The target is small ribosomal subunit protein uS7 from Chloroherpeton thalassium.

Target sequence: MRRKAASKRLTLTDQRFNDEIIYRLINAVMIDGKKSVATKVVYDAMDIVGEKSEESALDVFHKAMTNISPVVEVRGKRVGGATYQIPMEVRAERRVALALRWLKKYSESRSGKSMATRLAAEILDASNSQGSAVKKREEVHKMAEANKAFSHFRF

Starting binder sequence: DFEEFENMNPEEGKAFAAFHQLMVQIYLELKAKFEKEGGSEEEFEAALHKAWKKAYKIYQKKMEKIQEENQ

The two are predicted to dock like this:
Amino acid sequence: MRRKAASKRLTLTDQRFNDEIIYRLINAVMIDGKKSVATKVVYDAMDIVGEKSEESALDVFHKAMTNISPVVEVRGKRVGGATYQIPMEVRAERRVALALRWLKKYSESRSGKSMATRLAAEILDASNSQGSAVKKREEVHKMAEANKAFSHFRF
Amino acid sequence: DFEEFENMNPEEGKAFAAFHQLMVQIYLELKAKFEKEGGSEEEFEAALHKAWKKAYKIYQKKMEKIQEENQ
Repeated sequence: MRRKAASKRLTLTDQRFNDEIIYRLINAVMIDGKKSVATKVVYDAMDIVGEKSEESALDVFHKAMTNISPVVEVRGKRVGGATYQIPMEVRAERRVALALRWLKKYSESRSGKSMATRLAAEILDASNSQGSAVKKREEVHKMAEANKAFSHFRF
Repeated sequence: DFEEFENMNPEEGKAFAAFHQLMVQIYLELKAKFEKEGGSEEEFEAALHKAWKKAYKIYQKKMEKIQEENQ
């Protein structure tokens, strides 16, 4: 069972857009290993995005991902039996992971009948710097800013 | 700032964590207020430093009491 390395090179992109991040979104929305169901959800969402935008659906999607991706966050550290927060830069791979996680989470939270319509709506909003996933990014950045200011305060 | 906490006992660490949480809360509340009302960055910094100094004095007194009780 050592074919994972070879298939990793061959399966890092989706079949329609030949895009790594779309491939990862399909995996993120997949339930019970049902990849074909997740693929249809994502592609239906991309169809809706393309219908509602003057830009290509893929360009809109990457703009949305950029607007959701955090650059800083806080991480907890335990000292003396208590936890305090330390601001840290987010590594590039984790930026994508967090953006996909928030895109999925906040799409699932939207009103609407299908996951495809909810996902499309969140992508469109995020491409315009709106929506709950972008709001989450801003909250994470504000928390990091507060903790950075605290670390520099002279008592 | 990590080095400041390495030698804290559990009671001291708990007091510092509460102080840290309060300082962050003050920052976030004042920042939201100044963004809504349109105050200057200088006014925000002045208000922040004033509130932070008060919180720090309370923390210092609590830490001194903890350290006296542990002698």

Every structure and outcome described here is a computed prediction, and none has been confirmed by experiment.

Adding P10S to the binder should make no real difference to binding. P10, in the binder's second helix, only grazes the target's G80, and serine finds no lasting contact. Little seems to depend on this side chain, and the starting design remains the running best.

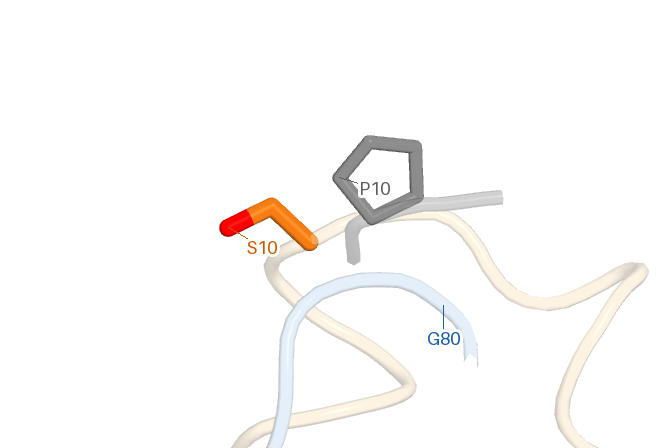
P10S near the target's G80, with the old side chain in gray, the new one in orange and target residues in blue. Only one of the repeated predictions is pictured each time, with dashes for its possible hydrogen bonds; the discussion ignores those that don't recur across predictions.

What Y27D is predicted to produce is much weaker binding. Y27, also in the second helix, lies against E145, A146 and A149 on a target helix, whereas the mutant cannot be placed on the target with confidence. Aspartate probably covers too little of the surface around these alanines, and it may also be repelled by E145.

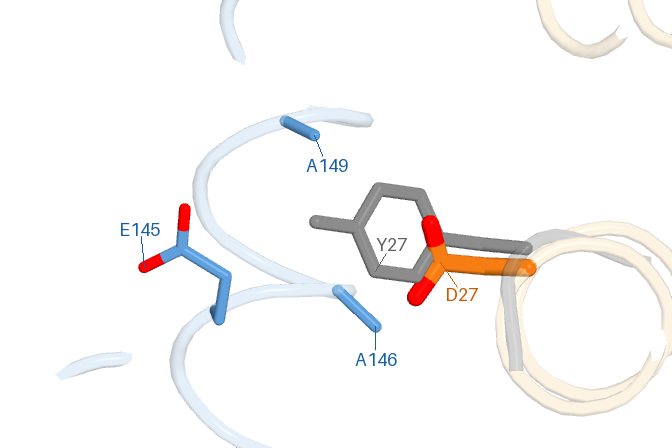
Y27D laid onto the earlier design's pose, beside the target's E145, A146 and A149.

By the model's reckoning, the H20F mutant is a far weaker binder than the running best. H20, in the second helix, rests against the target's Y84, Q85 and F150 and hydrogen bonds to its N147. With phenylalanine, the binding arrangement becomes uncertain. The replacement keeps a ring but removes the nitrogens, which suggests that this site needs a polar partner as well as packing.

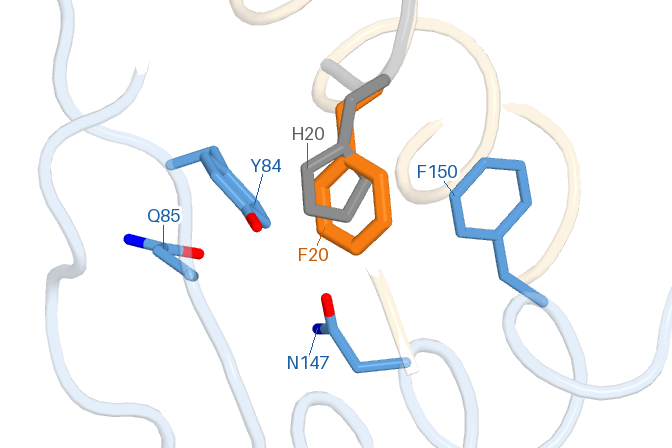
H20F with the target's Y84, Q85, N147 and F150.

After W52M, the predicted affinity is much lower. W52 reaches from the binder's third helix to the target's A149, F150 and F153, and no reliable complex emerges without it. Methionine is hydrophobic too, but a thin, flexible chain is probably a poor substitute for a broad ring against these phenylalanines.

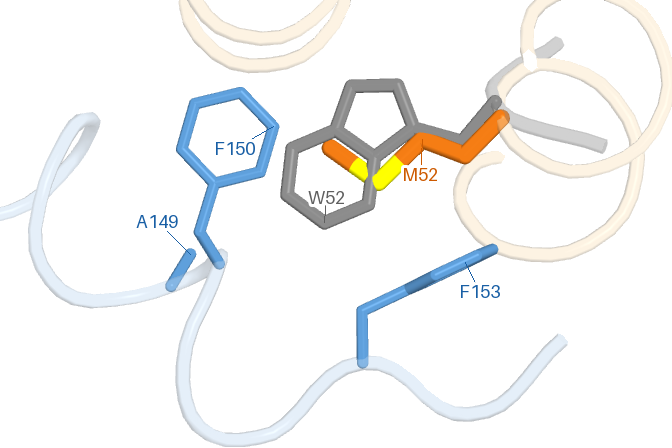
W52M with the target's A149, F150 and F153.

Adding E6R+H20F should weaken binding. E6, in the binder's first helix, only brushes the target's V79, while H20F again removes the hydrogen bond to the target's N147. As with H20F alone, the mutant has no dependable placement, so little can be concluded about the arginine.

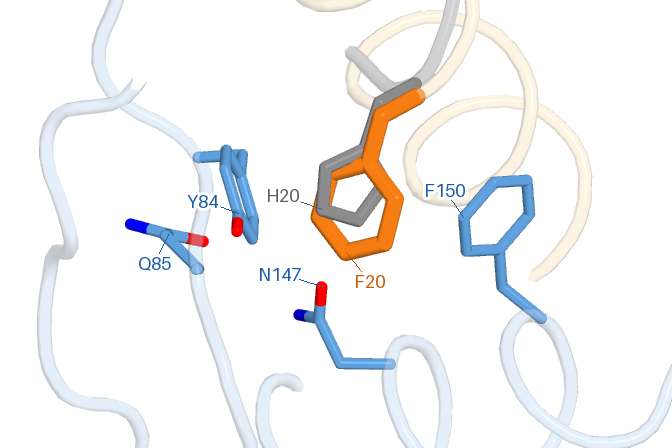
H20F from E6R+H20F, laid onto the earlier design's pose, with the target's Y84, Q85, N147 and F150.

What F5V yields, according to the prediction, is tighter binding. In the first helix, phenylalanine and valine both sit against the target's strand residues V79 and Y84, so the contacts do not explain the gain. A compact hydrophobic side chain may simply fit more comfortably. F5V is carried forward as the running best.

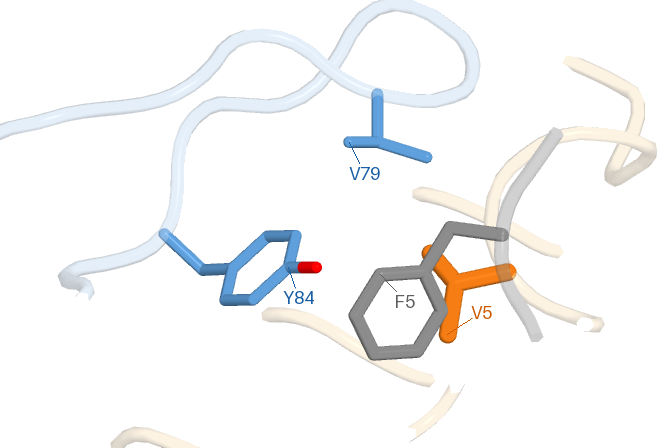
F5V against the target's V79 and Y84.

By the model's reckoning, the Y56R mutant is a stronger binder than the running best. Y56, in the third helix, leans on the target's last residue, F155, while arginine lies against the target's F153. Elsewhere, the binder's E6 meets the target's K77, and the binder's M23 loses F155. Arginine can lay its flat, charged end over an aromatic ring, which may suit this phenylalanine-rich tail. The running best now carries F5V+Y56R.

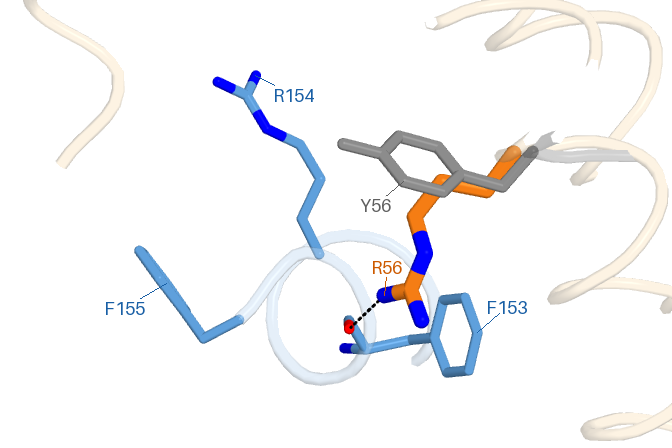
Y56R beside the target's F153, R154 and F155.

After M23V, the computed affinity is lower. From the second helix, M23 spans the target's F150 and F153, but valine reaches only F150. Length appears to matter here, so the side chain that helps at position 5 is no general recipe.

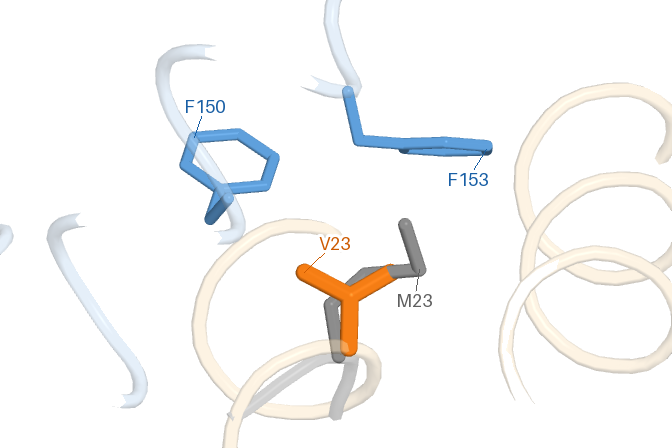
M23V with the target's F150 and F153.

Adding M8I should make binding much weaker. M8, in the loop after the binder's first helix, packs against the target's V79, while isoleucine merely skims G80. The binder's G13 gains a backbone hydrogen bond to the target's Y84, and its A17 also meets that tyrosine. However, the binder's E6 loses K77, and its H20 loses a hydrogen bond to the target's Q85 backbone. These scattered changes suggest that branching close to the backbone shifts how the loop and its neighbors sit.

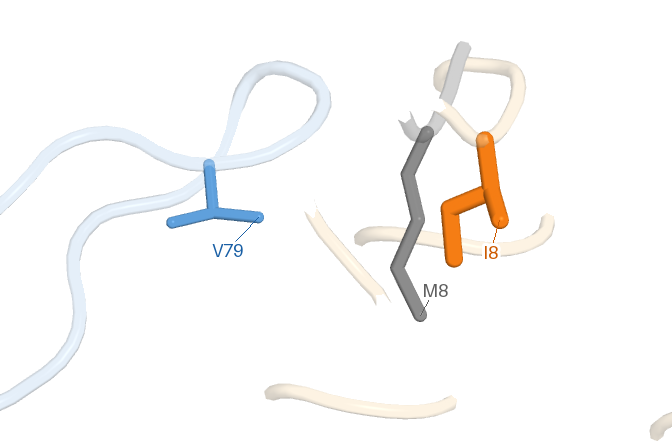
M8I near the target's V79.

What D1S+Q60R is expected to produce is tighter binding. At the binder's N-terminus, aspartate and serine alike only graze the target's F155. In the third helix, Q60 has no stable contact, but arginine hydrogen bonds to the F155 backbone, where a positive charge could suit the end of the target chain. The binder's E6 loses the target's K77. The new bond is a plausible source of the gain, although neither replacement is tried alone. Both join the running best.

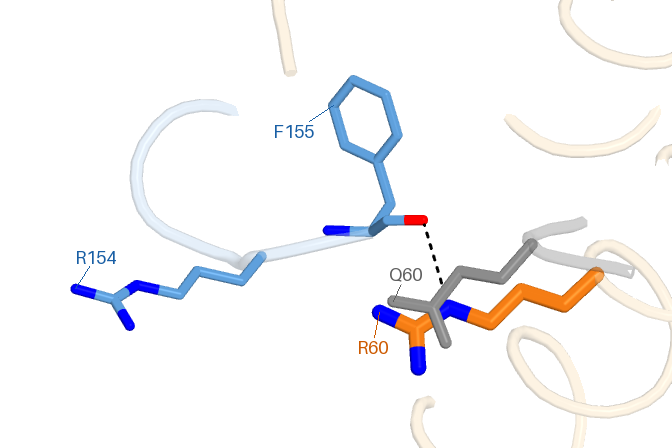
Q60R from D1S+Q60R, beside the target's R154 and F155.

By the model's reckoning, V5F+R60Q makes a weaker binder than the running best. The binder's V5 by now touches the target's F155 as well as V79 and Y84, and restoring phenylalanine trades F155 for A82. Glutamine at position 60 gives up the hydrogen bond and hardly reaches F155. Both reversions loosen contact with the target's last residue, which agrees with the earlier gains but does not show how much each matters.

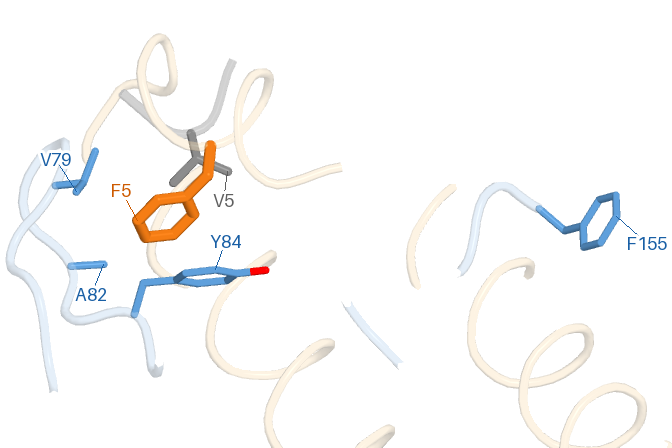
V5F from V5F+R60Q, with the target's V79, A82, Y84 and F155.

After F16L, the modelled affinity is lower. F16, in the second helix, sits among the target's Y84, F150 and F155, and leucine keeps Y84 and F155 but misses F150. The binder's Y59 picks up F155 as its V5 lets go. A full ring seems better able to connect these target aromatics.

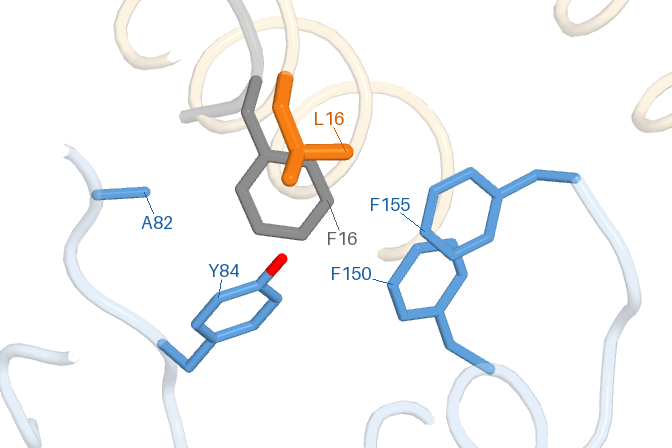
F16L with the target's A82, Y84, F150 and F155.

Adding E6F+R60D should weaken binding greatly. In the running best, the binder's E6 rests on the target's V79 and forms a backbone hydrogen bond with G80, while its R60 bonds to the F155 backbone. The mutant has no trustworthy docked structure. Aspartate is short and could be repelled by the target's C-terminus, but the bulky phenylalanine may share the responsibility.

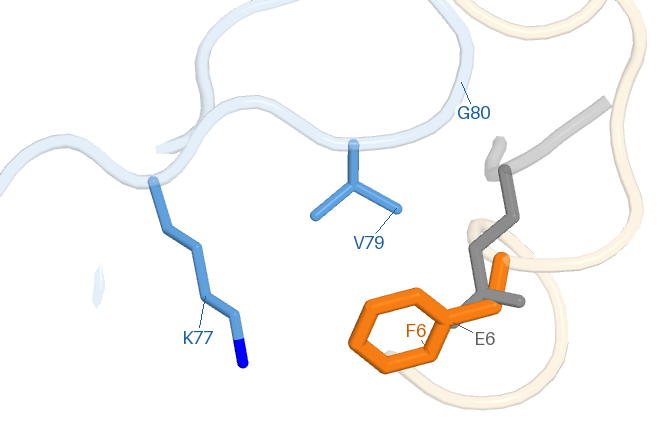
E6F from E6F+R60D, near the target's K77, V79 and G80.

What N9E+Y27V produces, in the computed complex, is weaker binding. Position 9, in a binder loop, only exchanges a glancing contact with the target's G81 for one with G80. Y27 both packs against and hydrogen bonds to the target's E145, whereas valine loses E145, keeps A146 and A149, and adds F150.

The binder's V24 also gains the target's F150, its L48 gains F153 and its E6 gains K77. Meanwhile, its F16 and F19 lose F150, and its F2 loses Y84. Together with Y27D, this suggests that position 27 needs tyrosine's reach, although an effect of N9E cannot be excluded.

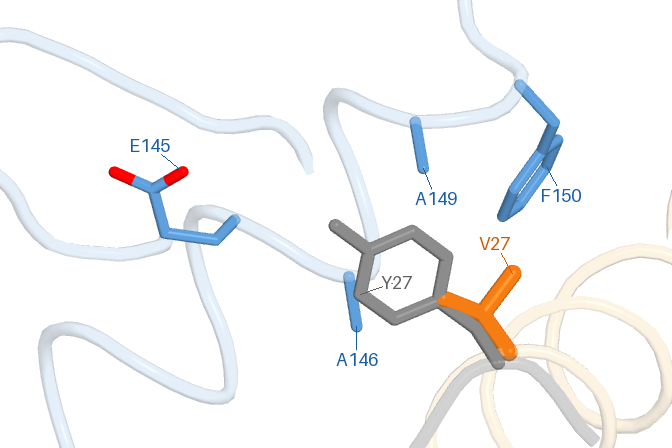
Y27V from N9E+Y27V, with the target's E145, A146, A149 and F150.

By the model's reckoning, the F16E mutant binds less well than the running best. Glutamate still touches the target's Y84, hydrogen bonds to it and forms a salt bridge with the target's R154, but it gives up F150 and F155. The binder's F2 also loses Y84, its F19 loses F155, and its R56 loses a hydrogen bond to the R154 backbone. Attractive as the new polar contacts look, they apparently cannot repay the loss of aromatic packing.

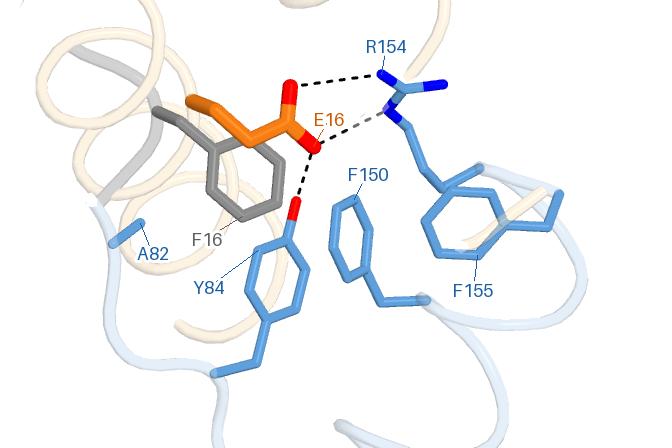
F16E with the target's A82, Y84, F150, R154 and F155.

After F19Y, the affinity is predicted to be lower. F19, in the second helix, contacts the target's F150 and F155. Tyrosine keeps F150 and hydrogen bonds to the target's R154 backbone, but it loses F155, and the binder's R56 no longer bonds to R154. The hydroxyl seems to replace an existing hydrogen bond at the expense of packing.

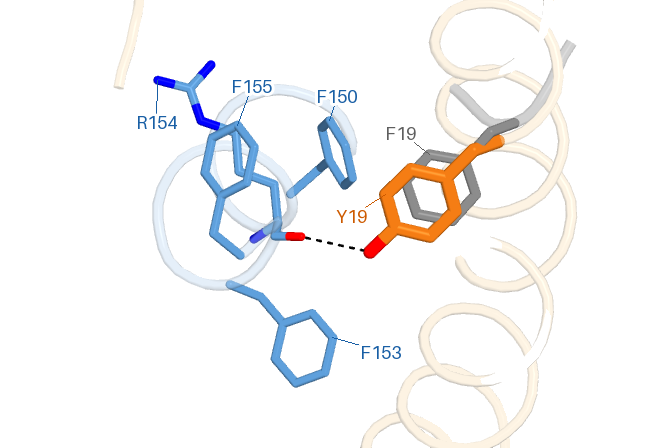
F19Y with the target's F150, F153, R154 and F155.

Adding G13E should make binding far weaker. G13, in the second helix, makes only faint contact with the target's G81 and A82, yet the mutant cannot be docked with confidence. Glycine may be what lets the helix approach so closely, leaving no room for a long, charged side chain. A position with little contact is not necessarily free to change.

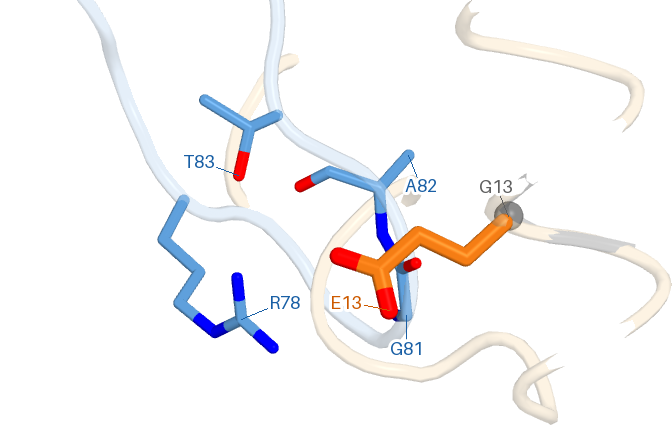
G13E laid onto the earlier design's pose, near the target's R78, G81, A82 and T83.

What L28V is predicted to produce is weaker binding. L28, in the second helix, nestles against the target's K142, M143 and A146, while valine only just reaches A146. As at position 23, the shorter side chain probably leaves hydrophobic surface uncovered.

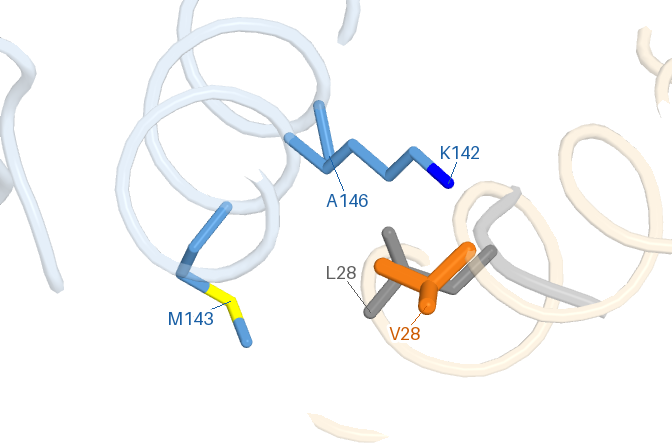
L28V with the target's K142, M143 and A146.

The best design overall carries D1S+F5V+Y56R+Q60R. It is predicted to bind far better than the starting design, and its interface is modelled with confidence.

Final binder sequence: SFEEVENMNPEEGKAFAAFHQLMVQIYLELKAKFEKEGGSEEEFEAALHKAWKKARKIYRKKMEKIQEENQ

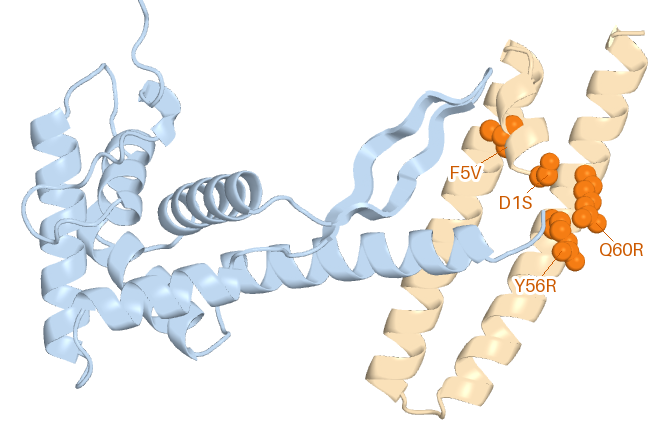
The whole final complex, with the target in pale blue, the binder in pale orange and the side chains that differ from the start as orange spheres.

For this target, the predictions favor a binder that covers the aromatic residues Y84, F150, F153 and F155 with well-fitted hydrophobic side chains. On the binder, that means phenylalanine at 16 and 19, a long methionine at 23 and tryptophan at 52, with histidine at 20 to combine packing with a hydrogen bond to the target's N147. Along the target's helix from K142 to A149, they favor the reach of the binder's Y27 and L28. The binder's V24 against the target's M143 and its E35 salt bridge to K142 persist, but are untested.

Near the target's V79 to A82, the preferred binder residues are a compact valine at 5, methionine at 8 and glycine at 13. At the target's tail, arginines at binder positions 56 and 60 supply hydrogen bonds to the R154 and F155 backbone, with the evidence for R60 coming only from paired replacements. The predictions argue against shortening the central hydrophobic side chains, placing acidic residues at 13, 16 or 27, and accepting a new polar contact at the cost of aromatic packing.